Scientist: The target is a bacterial CRISPR-associated protein, with this sequence: MNFDFFDGFSDPYMKTDSGKGIFVAGIVLGMVARGQGGGQDVDGTPLFKQLNFGRIKKRDIAKHMSRVPELVGAYRLKYGRLINALAAQGGELLLAGNEREIGVDGNFAFSVAFLNANKYFWSIFKSDAKDMDDDQVDMKGDN

The starting minibinder is: SYEDAFEELIAILDSLEPNTPAIREIKMFKRVLKLLLKHLRKINADGPENDTDDDILDKEAIALLAAYFQRRISAKLSQ

A model of the two together, with the target as the first chain:
């Protein structure tokens, strides 16, 4: 797992544990929602419908993050092992953050991460994606 | 209206040349703005006289977030 990922952001919020934790949570929950939708529009998925974009609270994120292993299992998500690993890192970052509320900075970060999750997920795991592509000739359509 | 401001912002972003600085990042922000507009349209579908207290709060939150995106995009375009 490559957390040098955040070195590429100039936004000061993305240098904080809270900002990193929120962004990682967005990626994780976005990948879960993509799995629920089977590659179709994420806005029709159960997870998306439970999120009030614009007014998301830290406790809402923590609640959904705690359910990620259950959802990975229930939906038999592709790359579930990597999703669970990233969720654990995100959870640690969220606990390390001192802020009780995420505000507009957090809602911005979460929304960007959630809706662009596949791109960011593979930016973090690009070594894993390369290894999988090298081992699987017919994996080009995945993600 | 908030919808009109959203539509104007998205139209400006759609007109950007492919070689615009930070175009890839702006495209990711545009995806979020389109989703927020879709949500705003859903809230407004029955007219403002049918807005609940939550609908009003949702519209205000969407407007604040859109303004934040606009400021971030403007900063990117100025670099």
């Amino acid at each position: 797992m490559n957390f040098d990922f955040f070195d590429g952001f100039s936004d000061p919020y993305m240098k904080t544990d809270s900002g990193k934790g929120i962004f990682v949570a967005g990626i994780v929950l976005g990948m879960v929602a993509r799995g629920q939708g089977g590659g179709q529009d994420v806005d029709g998925t159960p997870l998306f419908k439970q999120l009030n974009f614009g007014r998301i609270k830290k406790r809402d994120i923590a609640k959904h993050m705690s359910r990620v292993p259950e959802l990975v299992g229930a939906y038999r998500l592709k790359y579930g092992r990597l999703i669970n690993a990233l969720a654990a890192q995100g959870g640690e970052l969220l606990l390390a953050g001192n802020e009780r509320e995420i505000g507009v900075d957090g809602n911005f970060a979460f929304s960007v991460a959630f809706l662009n999750a596949n791109k960011y997920f593979w930016s973090i795991f690009k070594s894993d994606a390369k290894d999988m592509d090298d081992d699987q000739v017919d994996m080009k359509g995945d993600n | 209206s908030y919808e009109d401001a959203f539509e104007e912002l998205i139209a400006i972003l759609d007109s950007l040349e492919p070689n615009t600085p930070a175009i890839r990042e702006i495209k990711m922000f545009k995806r979020v703005l389109k989703l927020l507009l879709k949500h705003l349209r859903k809230i407004n579908a029955d007219g403002p006289e049918n807005d609940t207290d939550d609908d009003i709060l949702d519209k205000e939150a969407i407007a604040l977030l859109a303004a934040y995106f606009q400021r971030r995009i403007s900063a990117k375009l100025s670099q």

Colleague: Every structure and every effect on binding here is computed rather than measured.

Scientist: Is the binder replacement R31Y enhancing, neutral or detrimental for affinity?

Colleague: Detrimental, by prediction, so arginine stays. From the binder's second helix, R31 hydrogen-bonds to the target's N116 and to the backbone of its L115. With tyrosine, no reliable bound arrangement emerges. The rigid ring may fit poorly where a flexible arginine can reach polar partners.

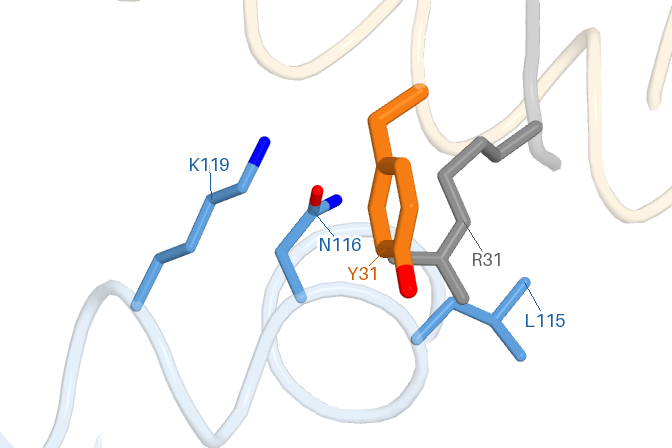
Binder R31Y near target L115, N116 and K119, with the old side chain gray, the new one orange and target residues blue. Throughout, dashed lines are the polar contacts of just the one model drawn; a bond that most other predictions lack is treated as absent in the text.

Scientist: If V32E/D54P/Y68H were adopted, would it be worth keeping?

Colleague: No, predicted binding declines, and the binder's placement becomes uncertain. Binder V32 normally rests against target S111, V112 and L115, while D54 only grazes target R55. Binder Y68 lies against target V104, D105 and F108 and hydrogen-bonds to D105. Burying a charge at 32 is a plausible cost, but the replacements cannot be judged separately.

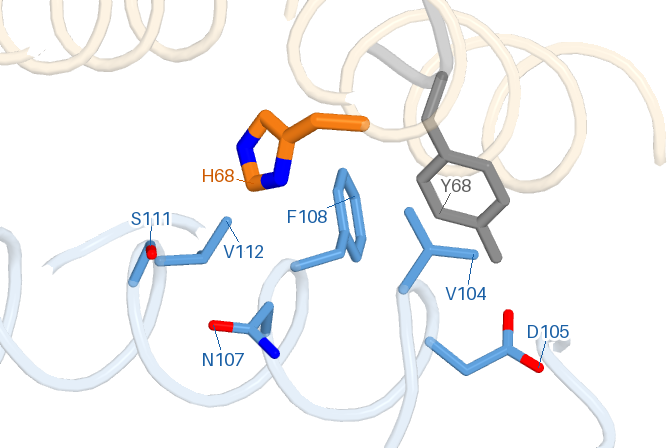
Binder Y68H, with the variant laid onto the earlier design's pose, near target V104, D105 and F108.

Scientist: I only have budget for variants that improve binding. Does R31P qualify?

Colleague: It qualifies; predicted binding goes up, making this the best design so far. Proline gives up arginine's hydrogen bonds and sits against target L115 and N116. The binder shifts: its E25 meets target F9, its L35 meets target D43, and its K38 forms a salt bridge with target D41. Meanwhile, binder L57 and L65 leave target R55 and F108, respectively. Proline usually strains a helix, so the benefit may come from the repositioning.

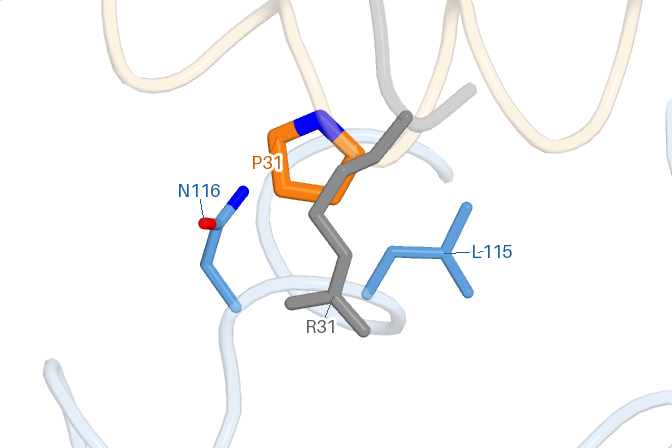
Binder R31P beside target L115 and N116.

Scientist: How would you classify the effect of Y68Q on affinity?

Colleague: Enhancing in the model, so it is carried forward. On the binder's third helix, tyrosine touches target V104 and F108 and hydrogen-bonds to D105. Glutamine keeps only the V104 contact, while binder L65 gains target F53. A slimmer side chain may let this helix settle better, though the local contacts alone don't explain the gain.

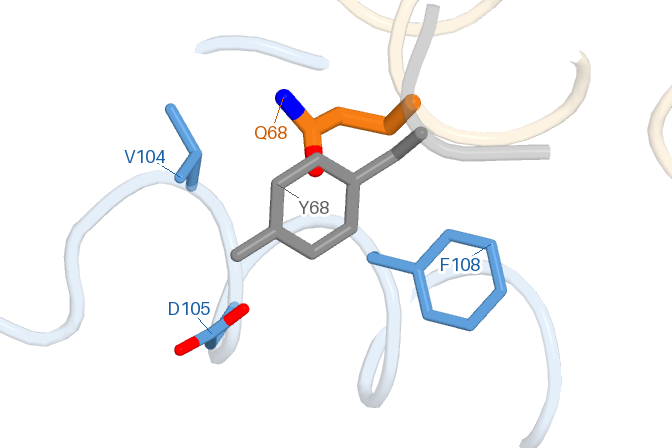
Binder Y68Q beside target V104, D105 and F108.

Scientist: Would D58A be worth keeping for binding purposes?

Colleague: No, predicted binding declines sharply. D58, on the binder's third helix, forms a salt bridge with target R55, whereas alanine finds no lasting partner. The binder also loses contacts with target F9, F48 and F53, which suggests that the charge pair helps position the wider interface.

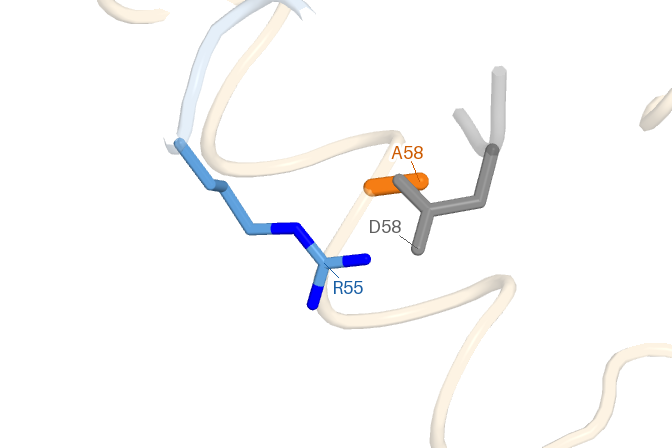
Binder D58A beside target R55.

Scientist: Does E25D earn a place in my budget?

Colleague: It doesn't; computed binding goes down. E25, on the binder's second helix, lies against target loop residues F9 and S10 and hydrogen-bonds to the serine's side chain and backbone. Aspartate preserves those bonds and the F9 contact but loses the close packing with S10. The charge is unchanged, so shorter reach is the likely problem.

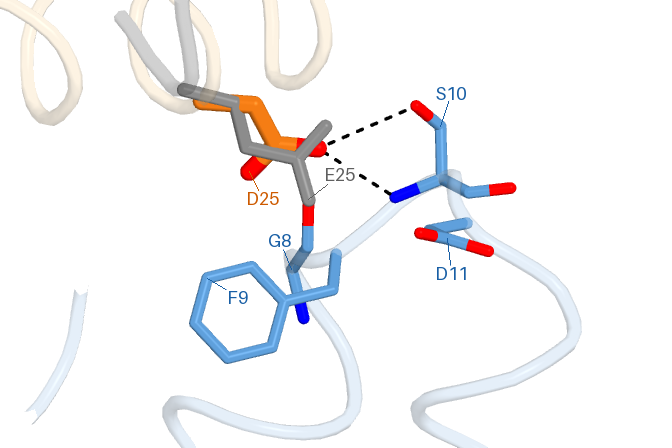
Binder E25D beside target G8, F9, S10 and D11.

Scientist: Is M28A enhancing, neutral or detrimental?

Colleague: Neutral for predicted affinity, and methionine stays. Binder M28 spreads across target N116, K119 and Y120, and its backbone hydrogen-bonds to N116. Alanine retains only that bond, and binder L65 loses target F53. The backbone interaction may matter more here than the side chain's packing.

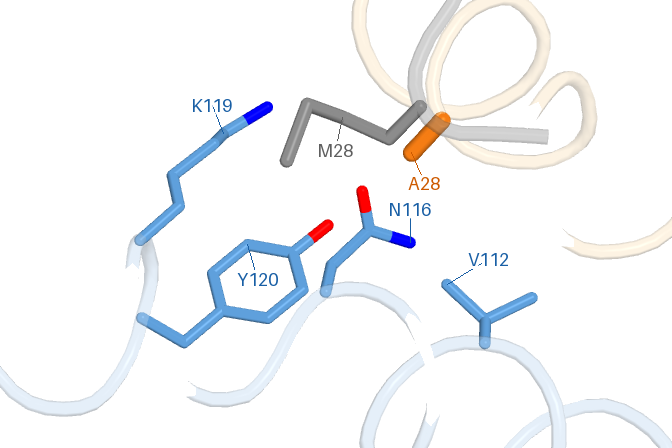
Binder M28A near target V112, N116, K119 and Y120.

Scientist: If I adopted E25L, would I want to keep it?

Colleague: No, modelled binding falls steeply, with no dependable docking. Leucine could in principle cover target F9, but its side chain cannot make glutamate's hydrogen bonds to target S10. Together with the aspartate variant, this suggests that the loop favors both polarity and reach.

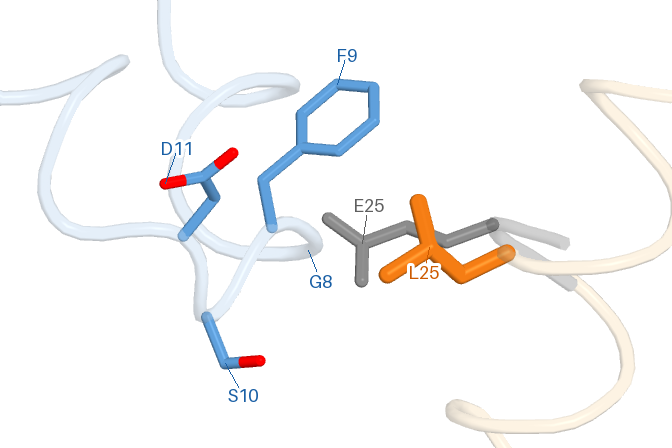
Binder E25L beside target G8, F9, S10 and D11.

Scientist: Does P31M qualify as an improvement?

Colleague: It doesn't; predicted binding drops a long way. Binder P31 only brushes target L115 and N116 in the best design so far, yet methionine leaves the complex poorly defined. As with tyrosine, a large side chain lacking arginine's polar reach may be hard to accommodate. Proline's effect on the backbone could also matter.

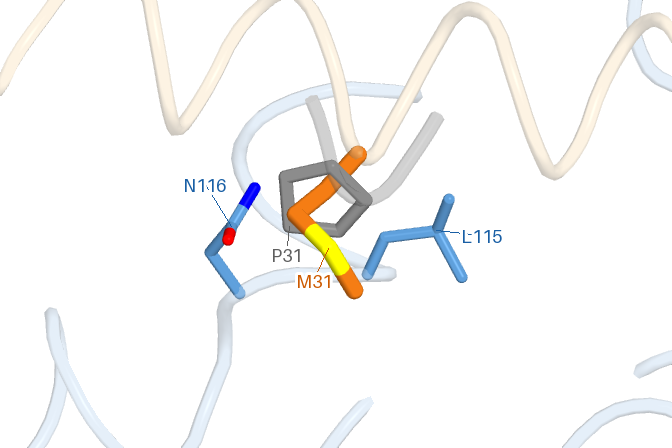
Binder P31M beside target L115 and N116.

Scientist: Which way does F29Y move affinity, if at all?

Colleague: Upward, by prediction, and it joins the best design so far. Either ring on the binder's second helix rests against target F108 and V112. The changes appear elsewhere: binder A61 gains target G54 and R55, and binder L65 gains target N107. The added hydroxyl shows no hydrogen bond to the target, so it may act by adjusting how the helices sit.

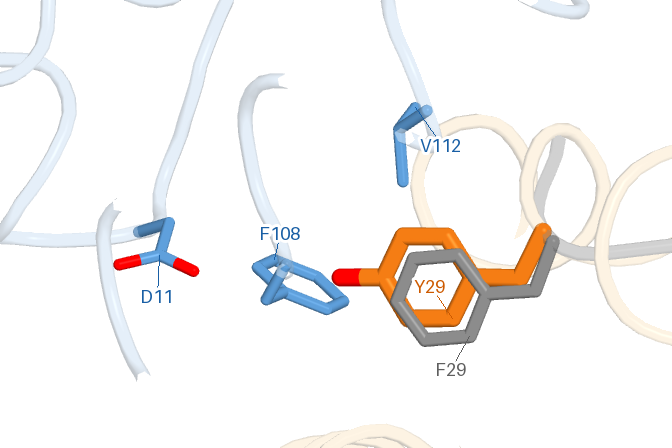
Binder F29Y near target D11, F108 and V112.

Scientist: Would E25S/Y29F/Q68Y be worth adopting?

Colleague: No, expected binding is much weaker, and the model cannot place the binder reliably. Before the change, binder E25 touches target F9 and hydrogen-bonds to S10 and the D11 backbone, despite D11's like charge. Serine may be too short for that. The other replacements undo earlier gains beside target F108, so no single one can take the blame.

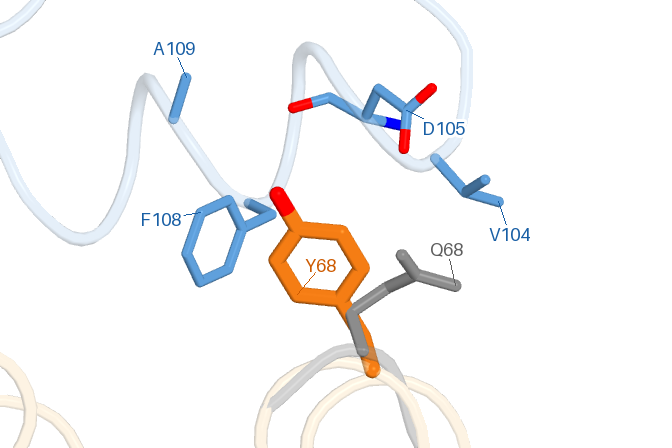
Binder Q68Y, with the variant laid onto the earlier design's pose, near target V104, D105, F108 and A109.

Scientist: Should my budget cover L65N?

Colleague: It shouldn't; predicted binding goes down. Binder L65 nestles among target F53, G54, N107 and S111, while asparagine just skims G54. New hydrogen bonds form elsewhere with target N52 and D105, but other contacts go, including binder K38's salt bridge with target D41. In this setting, the polar side chain seems not to make up for leucine's packing.

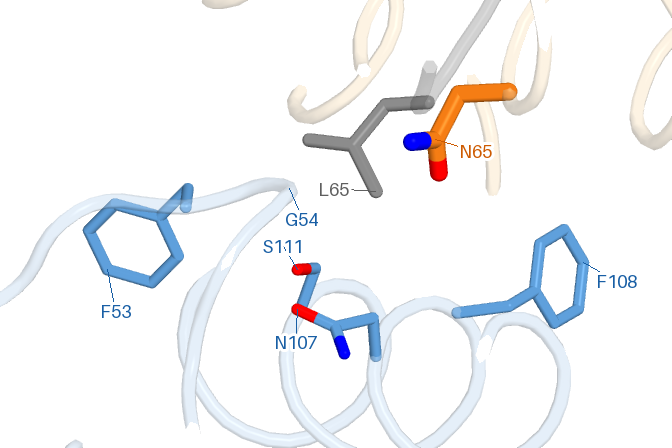
Binder L65N among target F53, G54, N107, F108 and S111.

Scientist: Classify Q68Y on its own: enhancing, neutral or detrimental?

Colleague: Strongly detrimental in the prediction, so glutamine stays. Tyrosine keeps the contacts with target V104 and F108 and adds a hydrogen bond to D105. However, binder A61 loses target G54, binder L64 loses target R55, and binder E25 loses its bond to the target's D11 backbone. With these neighbors, the ring may gain locally while disturbing the overall fit.

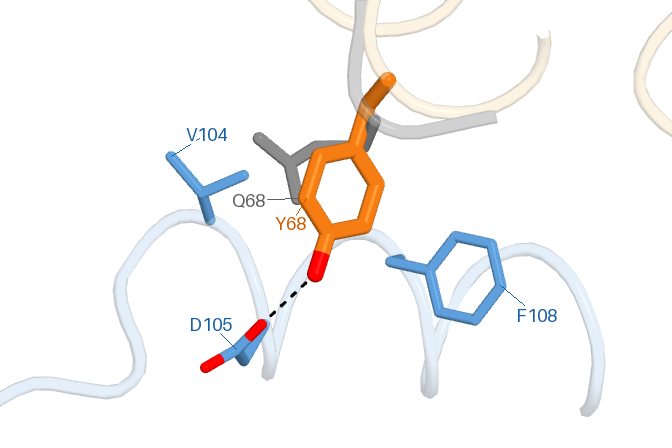
Binder Q68Y beside target V104, D105 and F108.

Scientist: Is I56V worth keeping for binding?

Colleague: Not especially; computed binding barely changes, and isoleucine remains. Both side chains reach target F48 and K49 from the binder's third helix, so isoleucine's extra carbon appears to add little.

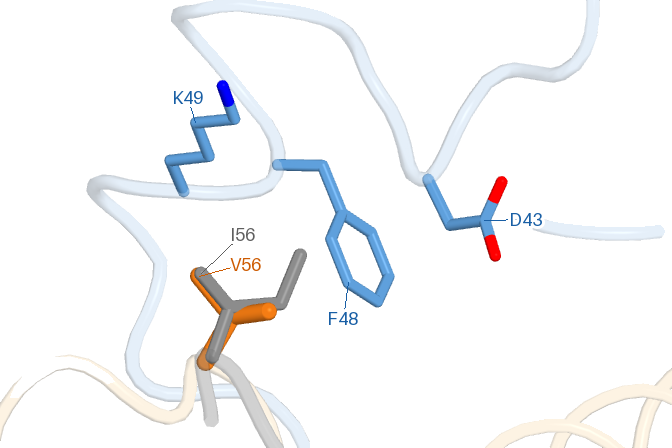
Binder I56V near target D43, F48 and K49.

Scientist: Does M28Y/K38Y/R71K make the cut for my budget?

Colleague: It doesn't; predicted binding falls heavily, and no trustworthy complex emerges. The variant replaces the binder's flexible M28, next to target N116, K119 and Y120, with a bulky ring. It also removes the charge that binder K38 offers target D41 and D43. Binder R71 has no consistent target partner, making the other replacements likelier causes, though neither is isolated.

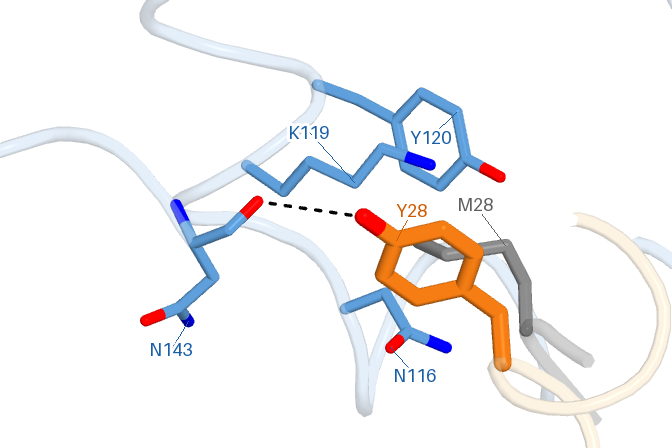
Binder M28Y near target N116, K119, Y120 and N143.

Scientist: How do you classify F69A?

Colleague: Enhancing for modelled affinity, and it is carried forward. From the binder's third helix, phenylalanine touches target F108 and V112; alanine reaches only F108. Binder L65 trades target N107 for F108, binder P31 gains target N116, and binder A61 loses target R55. Removing a ring may ease crowding around F108, which binder Y29 already covers.

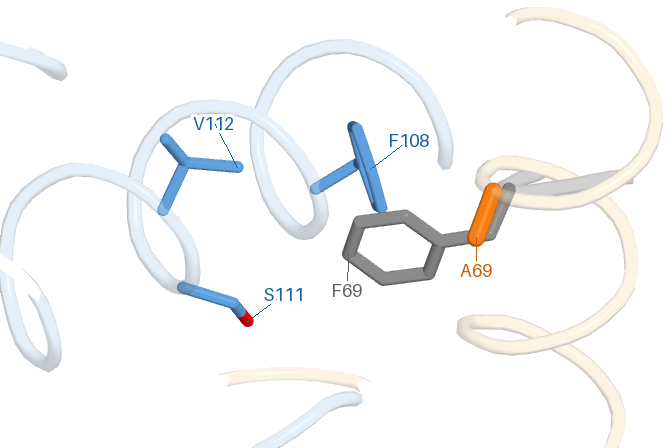
Binder F69A beside target F108, S111 and V112.

Scientist: If M28S were adopted, should it stay?

Colleague: No, binding is predicted to decline. Serine keeps the backbone hydrogen bond to target N116 but loses methionine's packing against N116, K119 and Y120. The binder's third helix gains contacts, while its L35 and H39 lose target D43. Alanine shed the same packing without a clear penalty, so serine's polarity, its weaker preference for helices or the intervening replacements may be responsible.

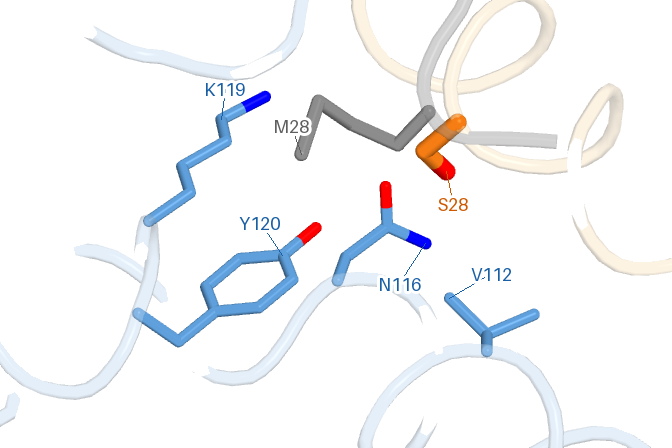
Binder M28S near target V112, N116, K119 and Y120.

Scientist: With a budget only for improvements, can I include H39K/L65N/Q68Y?

Colleague: You can; predicted binding goes up, and all three are kept. Binder H39 hydrogen-bonds to target D43, whereas lysine bonds to target N52 and the F53 backbone. At binder 65, leucine's packing against target F53 and G54 gives way to a hydrogen bond with the G54 backbone, with F108 retained and V104 added. Binder Y68 covers target D105 as well as V104 and F108. Elsewhere, binder D54 gains a salt bridge with target R55, and binder K38 loses its bridge to target D43.

L65N and Q68Y each fared worse alone in earlier designs. K39, their pairing or the room left by F69A might explain the difference, but no variant separates these possibilities.

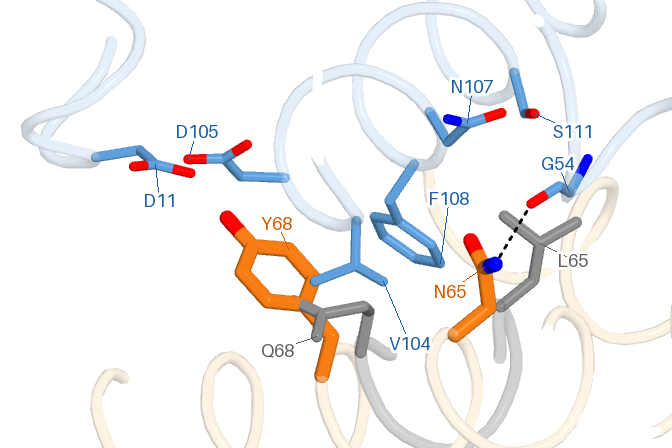
Binder L65N/Q68Y near target G54, V104, D105 and F108.

Scientist: Which design ranks best overall?

Colleague: That one, with predicted binding far better than the start and a confidently modelled interface. It carries F29Y/R31P/H39K/L65N/F69A, and position 68 is back to tyrosine. Its sequence is: SYEDAFEELIAILDSLEPNTPAIREIKMYKPVLKLLLKKLRKINADGPENDTDDDILDKEAIALNAAYAQRRISAKLSQ

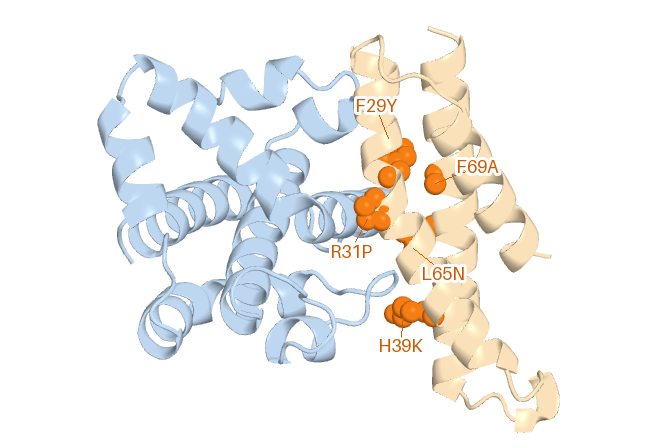
The whole final complex, with the target pale blue, the binder pale orange and side chains that differ from the start as orange spheres.

Scientist: What does this target want from a binder?

Colleague: The predictions favor a nonpolar center with polar edges. Binder Y29, V32 and L35 together cover target F108, V112, L115, F48 and F53, alongside compact proline at 31 and small alanine at 69. An acidic side chain at binder 58 pairs with target R55, supported by binder D54, while binder K39 and N65 hydrogen-bond to the same target loop. Glutamate is preferred at binder 25, beside target F9, although its bonds to target S10 are absent from the final model. Binder 28 offers its backbone to target N116, with methionine or, in an earlier design, alanine.

The predictions argue against removing the charge at binder 58, shortening 25 or making it nonpolar, and placing tyrosine or methionine at 31 or serine at 28. Positions 65 and 68 are best chosen with their neighbors: single replacements favor leucine and glutamine, while asparagine and tyrosine come out ahead only together, in a binder that also carries K39 and A69.